# Fitting a nanobody to a LysR family regulator

The binder covers a mostly helical surface of a LysR family transcriptional regulator from Pseudomonadota. Arginines and acidic side chains surround small hydrophobic patches, and an adjoining loop presents a histidine, a valine and an alanine.

Target: MLDLRRLRYFVALADELHFGRAAQRLHVAQPPLTRQIGLLEAELEFPLFQRTSRTVQLTTAGRRFLPFARAIVDDCVRAEDYARKLARGTAGS

Starting nanobody: EVQLVESGGGLVQTGDSLRLSCAASGSFLFFYNTAWFRQAPGKQRELVARVTDDGDAQYADFAKVRFTISRDTAKQTVYLQMSSLRPEDTAVYYCAVDRAYKDYWGQGTQVTVSS

Numbering runs sequentially along each chain and follows no antibody scheme. All structures and effects on binding come from a structure prediction model, so they are plausible estimates and not measurements. Each round edits the parent, the best design so far.

## Round 1: Asn33Lys

In the binder's CDR1, Asn33 hydrogen-bonds to target Tyr9 and the backbone of Leu26. Lysine is predicted to be severely damaging, and the parent stays. No reliable pose emerges, perhaps because a long, charged side chain cannot reproduce the short amide's bonding geometry.

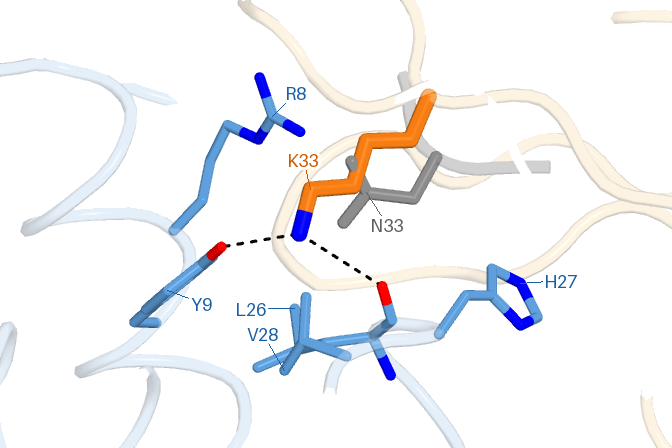
Asn33Lys near target Tyr9 and Leu26, with the old side chain gray, the new one orange and target residues blue. Here and below, any dashes link polar atoms that lie close in one sampled model; a bond that most other predictions lack is treated as absent in the text.

## Round 2: Asp98Asn

Asp98 in CDR3 forms a salt bridge with target Arg8 and rests against Leu26. The edit is predicted to be neutral and is not kept. Asn98 still touches Leu26 and hydrogen-bonds to the target's Arg25 backbone, which may offset the lost bridge.

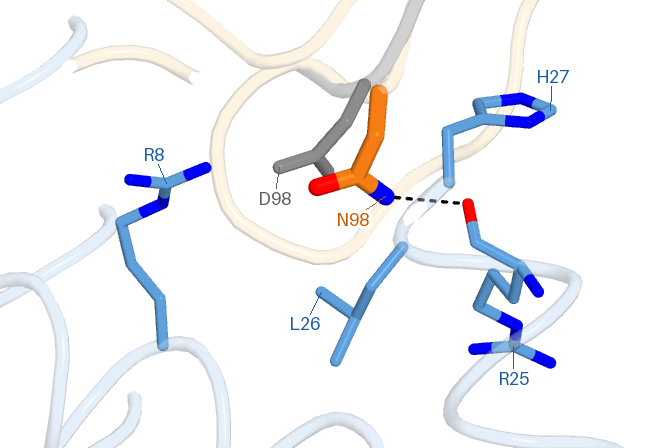
Asp98Asn beside target Arg8, Arg25 and Leu26.

## Round 3: Ala100Gln/Asp103Ser

Binder Ala100 only grazes target Arg8, Leu26, Val73 and Val77, while Asp103, also in CDR3, lies against Arg25 and His27. The pair scores far below the parent and is dropped. Its placement is uncertain; crowding at position 100 or loss of the carboxylate near Arg25 could be responsible.

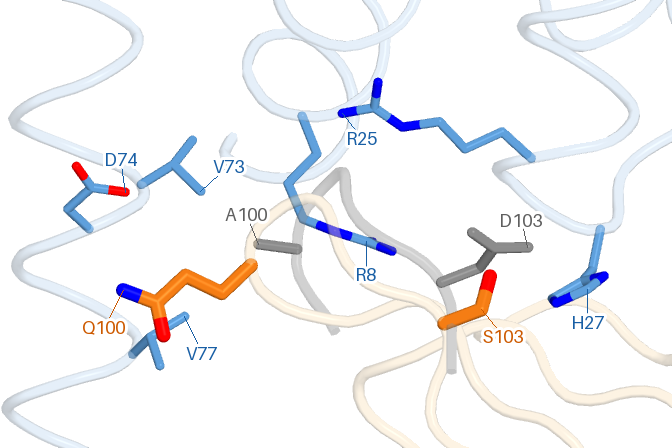
Ala100Gln/Asp103Ser with target Arg25, His27, Asp74 and Val77.

## Round 4: Arg50Lys/Asp53Phe/Ala96Ile

In CDR2, Arg50 contacts target Val28, and Asp53 pairs with target Arg5 and Arg8. CDR3's Ala96 touches target His27. Together the edits are predicted to diminish binding sharply, leaving no dependable pose. Phenylalanine cannot replace the salt bridges, although either other edit could also contribute.

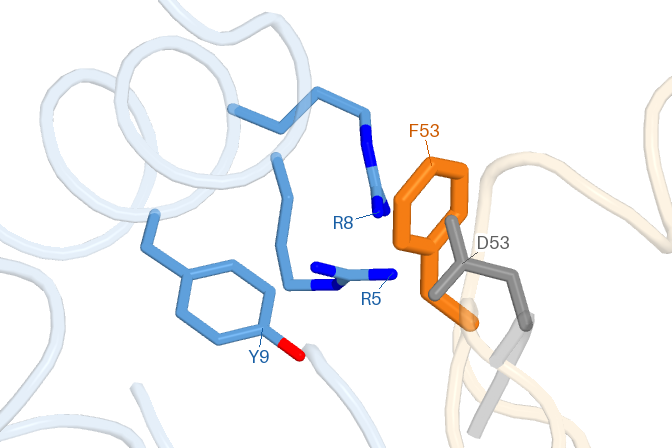
Asp53Phe overlaid on the parent's pose, near target Arg5, Arg8 and Tyr9.

## Round 5: Thr34Lys/Tyr101Val

Thr34 in CDR1 has no consistent target contact. CDR3's Tyr101 touches target Val11, Ala12, Arg70, Val73 and Asp74, hydrogen-bonding to Asp74 and, through its own backbone, to Arg25. The combination is predicted to be strongly deleterious. No convincing complex forms: valine probably cannot span the tyrosine's site, and Lys34 might disturb the nanobody itself.

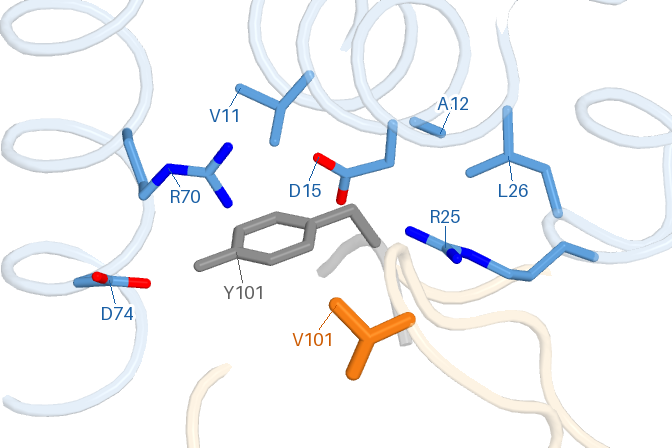
Tyr101Val overlaid on the parent's pose, near target Val11, Arg70 and Asp74.

## Round 6: Phe30Ser/Asp98Gly

CDR1's Phe30 leans on target Glu80, and its backbone bonds to Asp81. Binder Asp98 still contacts target Arg8 and Leu26. This variant scores far above the parent and replaces it.

Neither new residue makes much contact, but the interface shifts. Binder Phe28 trades target Arg88 for Ala83, binder Phe31 meets Glu80, and the framework's Ala24 backbone bonds to Arg84. Binder Tyr32 and Gln76 release target Leu4 and Arg84, respectively. Smaller residues may let the loops settle better, though neither edit can be credited alone.

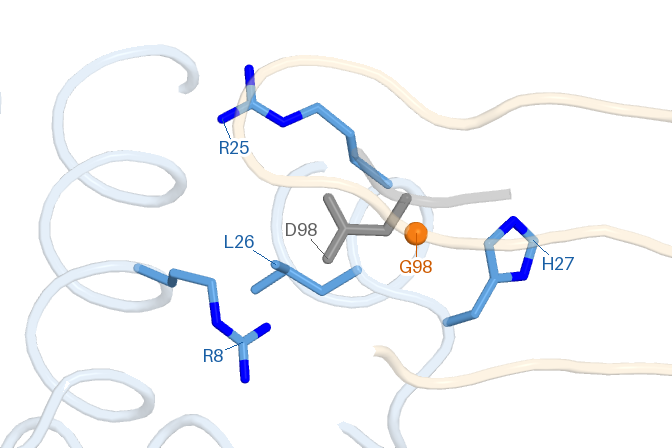
Asp98Gly with target Arg8, Arg25, Leu26 and His27.

## Round 7: Arg50Asn/Ala96His/Asp103Val

Binder Arg50 now lies along target Val28 and Ala29. Binder Ala96 and Asp103 both touch His27, the latter with a hydrogen bond. The edits are predicted to be highly damaging, and the binder cannot be placed reliably. All three face the same target loop, so its fit may be disrupted from several sides.

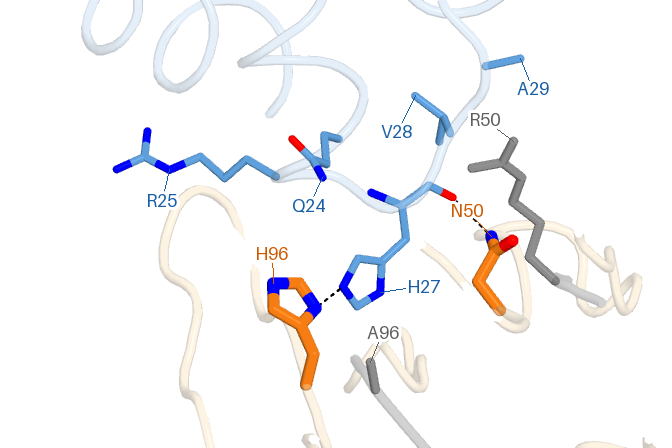
Arg50Asn and Ala96His near target His27, Val28 and Ala29.

## Round 8: Ala100Arg

The backbone of binder Ala100 hydrogen-bonds to target Arg25. With arginine here, the design scores far below the parent. It has no well-defined pose, suggesting too little room for a large cation where CDR3 approaches the target so closely.

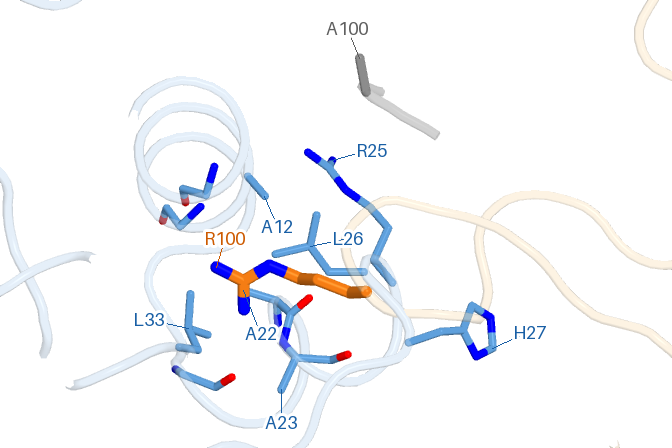
Ala100Arg overlaid on the parent's pose, among target Tyr9, Ala12, Arg25 and Leu26.

## Round 9: Gly98Asp/Ala100Gln

Binder Gly98 skims target Arg8 and residues 25 to 27, while Ala100 makes its backbone bond to Arg25. The pair is predicted to diminish binding, so the parent stands.

Asp98 recovers the Arg8 bridge, and Gln100 bonds to target Asp74 and touches Val77. Binder Ser30 bonds to target Asp81, but the contacts gained by Ala24, Phe28 and Phe31 in round 6 disappear. Attractive local interactions seem to come at the expense of the overall fit.

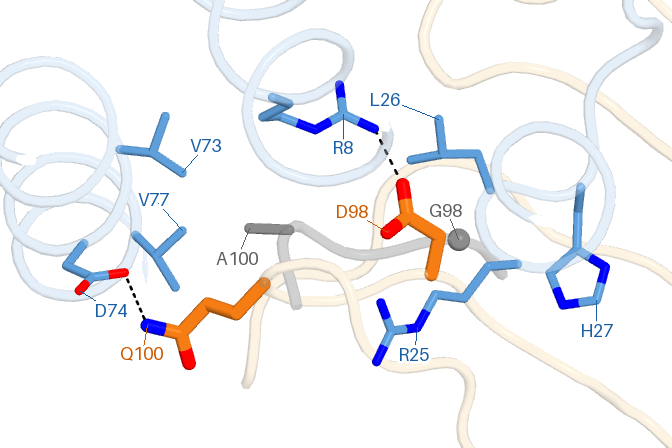
Gly98Asp/Ala100Gln with target Arg8, Leu26, Asp74 and Val77.

## Round 10: Tyr101Arg

Binder Tyr101 touches target Val11, Val73 and Asp74, with hydrogen bonds to Asp74 and Arg25. Arginine is predicted to be tolerated, scoring about level, and is not adopted. It keeps the backbone bond to Arg25 and forms a salt bridge with Asp74. Lost aromatic packing and the nearby positive charge of target Arg70 may cancel that gain.

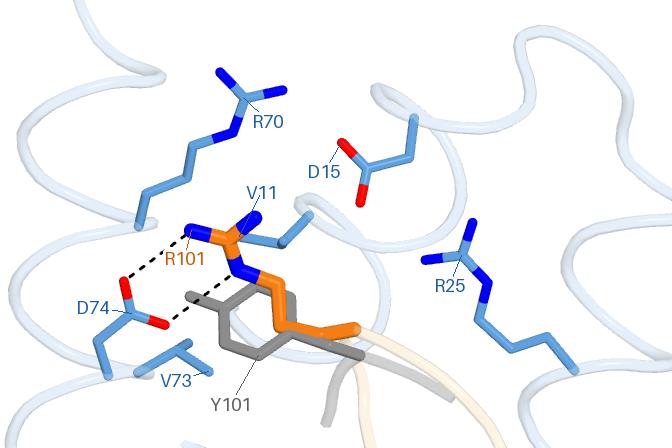
Tyr101Arg beside target Val11, Arg70 and Asp74.

## Round 11: Ser27Glu/Asn33Leu

CDR1's Ser27 brushes target Arg84, while Asn33 bonds to target Tyr9 and Leu26 and touches His27. Changing both is predicted to be very deleterious, with no trustworthy pose. Leucine cannot make the amide's hydrogen bonds, an explanation consistent with round 1, though Glu27 may share the blame.

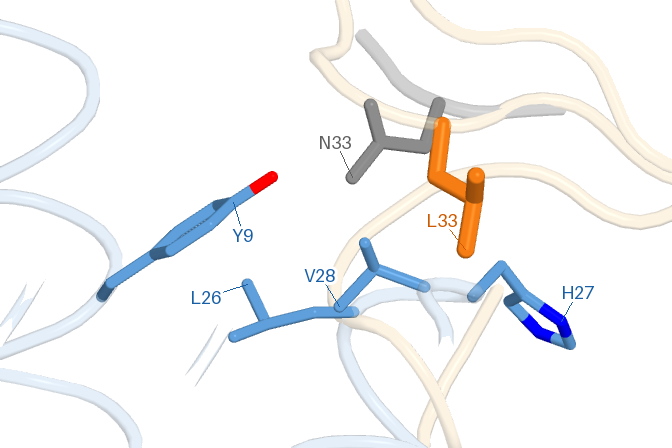
Asn33Leu overlaid on the parent's pose, near target Tyr9, Leu26 and His27.

## Round 12: Arg50Ile/Asp103Trp

Binder Arg50 covers target Val28 and Ala29, and Asp103 bonds to neighbouring His27. The variant falls far below the parent in score. Its docking is unresolved; tryptophan may crowd the loop, while isoleucine lacks arginine's reach.

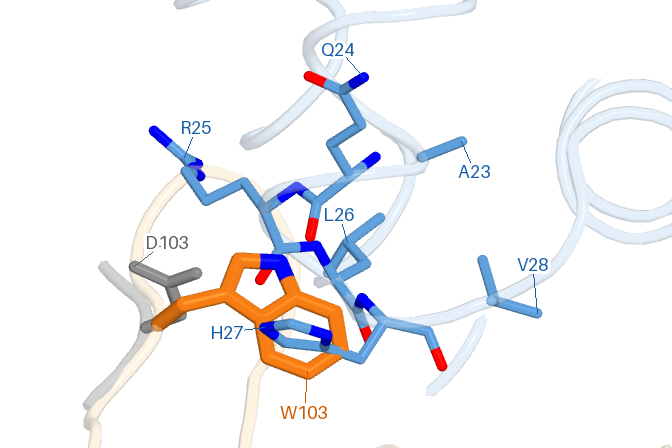
Asp103Trp overlaid on the parent's pose, near target Gln24, Arg25 and His27.

## Round 13: Arg50Leu

Here binder Arg50, against target Val28 and Ala29, changes alone. Leucine is predicted to diminish binding greatly. It retains Val28 but loses Ala29, and distant backbone bonds also vanish, from binder Ala24 to Arg84 and from binder Tyr101 to Arg25. The long arginine may therefore help orient the whole nanobody.

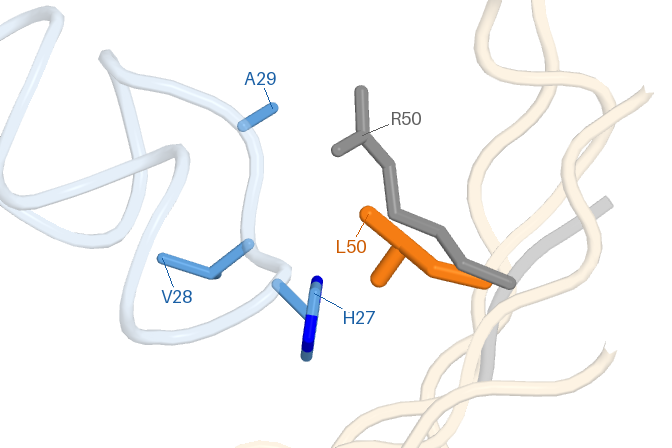
Arg50Leu with target His27, Val28 and Ala29.

## Round 14: Ser27Thr/Phe31Leu/Arg99Gln

Binder Ser27 lightly contacts target Arg84, Phe31 rests on target Glu80, and CDR3's Arg99 forms salt bridges with Glu80 and Asp81. The set is predicted to be advantageous and becomes the parent.

Thr27 and Leu31 gain backbone hydrogen bonds to target Arg84 and Arg8, respectively, and Leu31 keeps the Glu80 contact. Gln99 hardly engages, but binder Ala100 settles against target Arg8 and Val11. These gains may outweigh the lost bridges, though the edits' contributions cannot be separated.

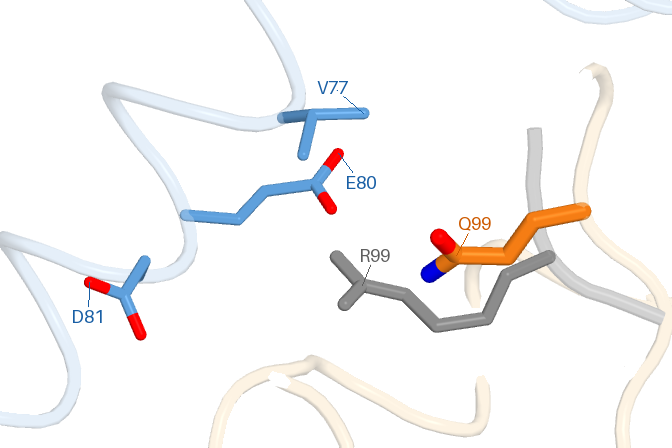
Arg99Gln near target Val77, Glu80 and Asp81.

## Round 15: Tyr101Arg

In this parent, Tyr101 still touches target Val11 and bonds to Asp74 and Arg25, but no longer reaches Val73. Arginine is predicted to boost binding and is carried forward. It now bridges to both target Asp15 and Asp74, keeping the Arg25 bond and remaining near Arg70. The extra acidic partner, with less tyrosine packing to surrender, may explain the difference from round 10.

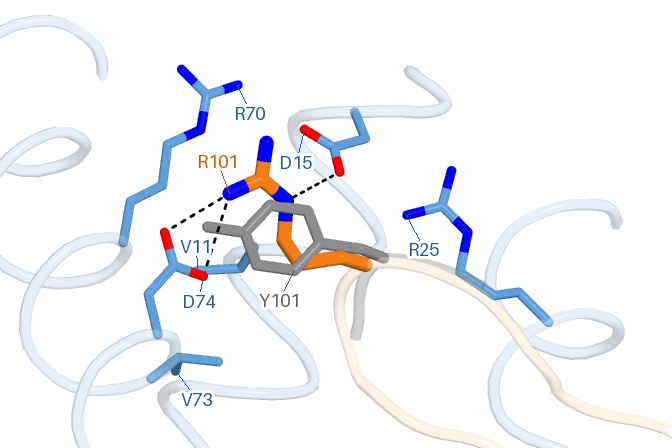
Tyr101Arg among target Asp15, Arg25, Arg70 and Asp74.

## Round 16: Lys102Leu/Asp103Pro

CDR3's Lys102 just reaches target Arg25, while Asp103 lies against Arg25 and hydrogen-bonds to His27. The pair scores far below the parent and is discarded. Leu102 finds no stable partner, and Pro103 loses His27 and only grazes Arg25. That loss, possibly compounded by proline's backbone constraint, is the likely cost.

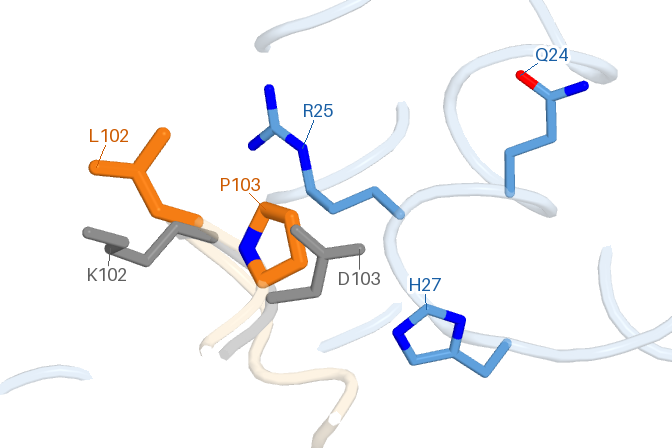
Lys102Leu/Asp103Pro beside target Gln24, Arg25 and His27.

## What this target wants

The best design comes from round 15 and carries Ser27Thr/Phe30Ser/Phe31Leu/Asp98Gly/Arg99Gln/Tyr101Arg. It scores far above the start, with a confidently predicted interface.

Final sequence: EVQLVESGGGLVQTGDSLRLSCAASGTFLSLYNTAWFRQAPGKQRELVARVTDDGDAQYADFAKVRFTISRDTAKQTVYLQMSSLRPEDTAVYYCAVGQARKDYWGQGTQVTVSS

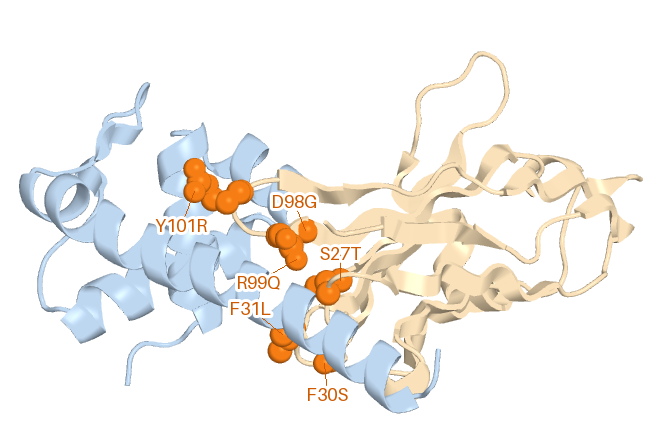
The final complex, with the target pale blue, the binder pale orange and side chains changed from the start as orange spheres.

The predictions favor preserving the binder residues around the target's His27 loop: a short amide at 33, a long arginine at 50 and probably alanine at 96 and aspartate at 103, although those two were only changed alongside others. Binder Asp53 and Asp54 supply negative charge for target Arg5, with Asp53 also reaching Arg8. Arginine at 101 suits target Asp15 and Asp74 when it can reach both.

Along the target helix bearing Glu80 and Arg84, the favored arrangement uses packing from binder Phe28, Leu31 and Tyr32, plus backbone hydrogen bonds. It goes with small residues at binder positions 30, 98 and 100, and does not require salt bridges from 98 or 99. The predictions argue against lysine at 33, leucine at 50 and arginine at 100, and against adding a local contact at the cost of the wider fit.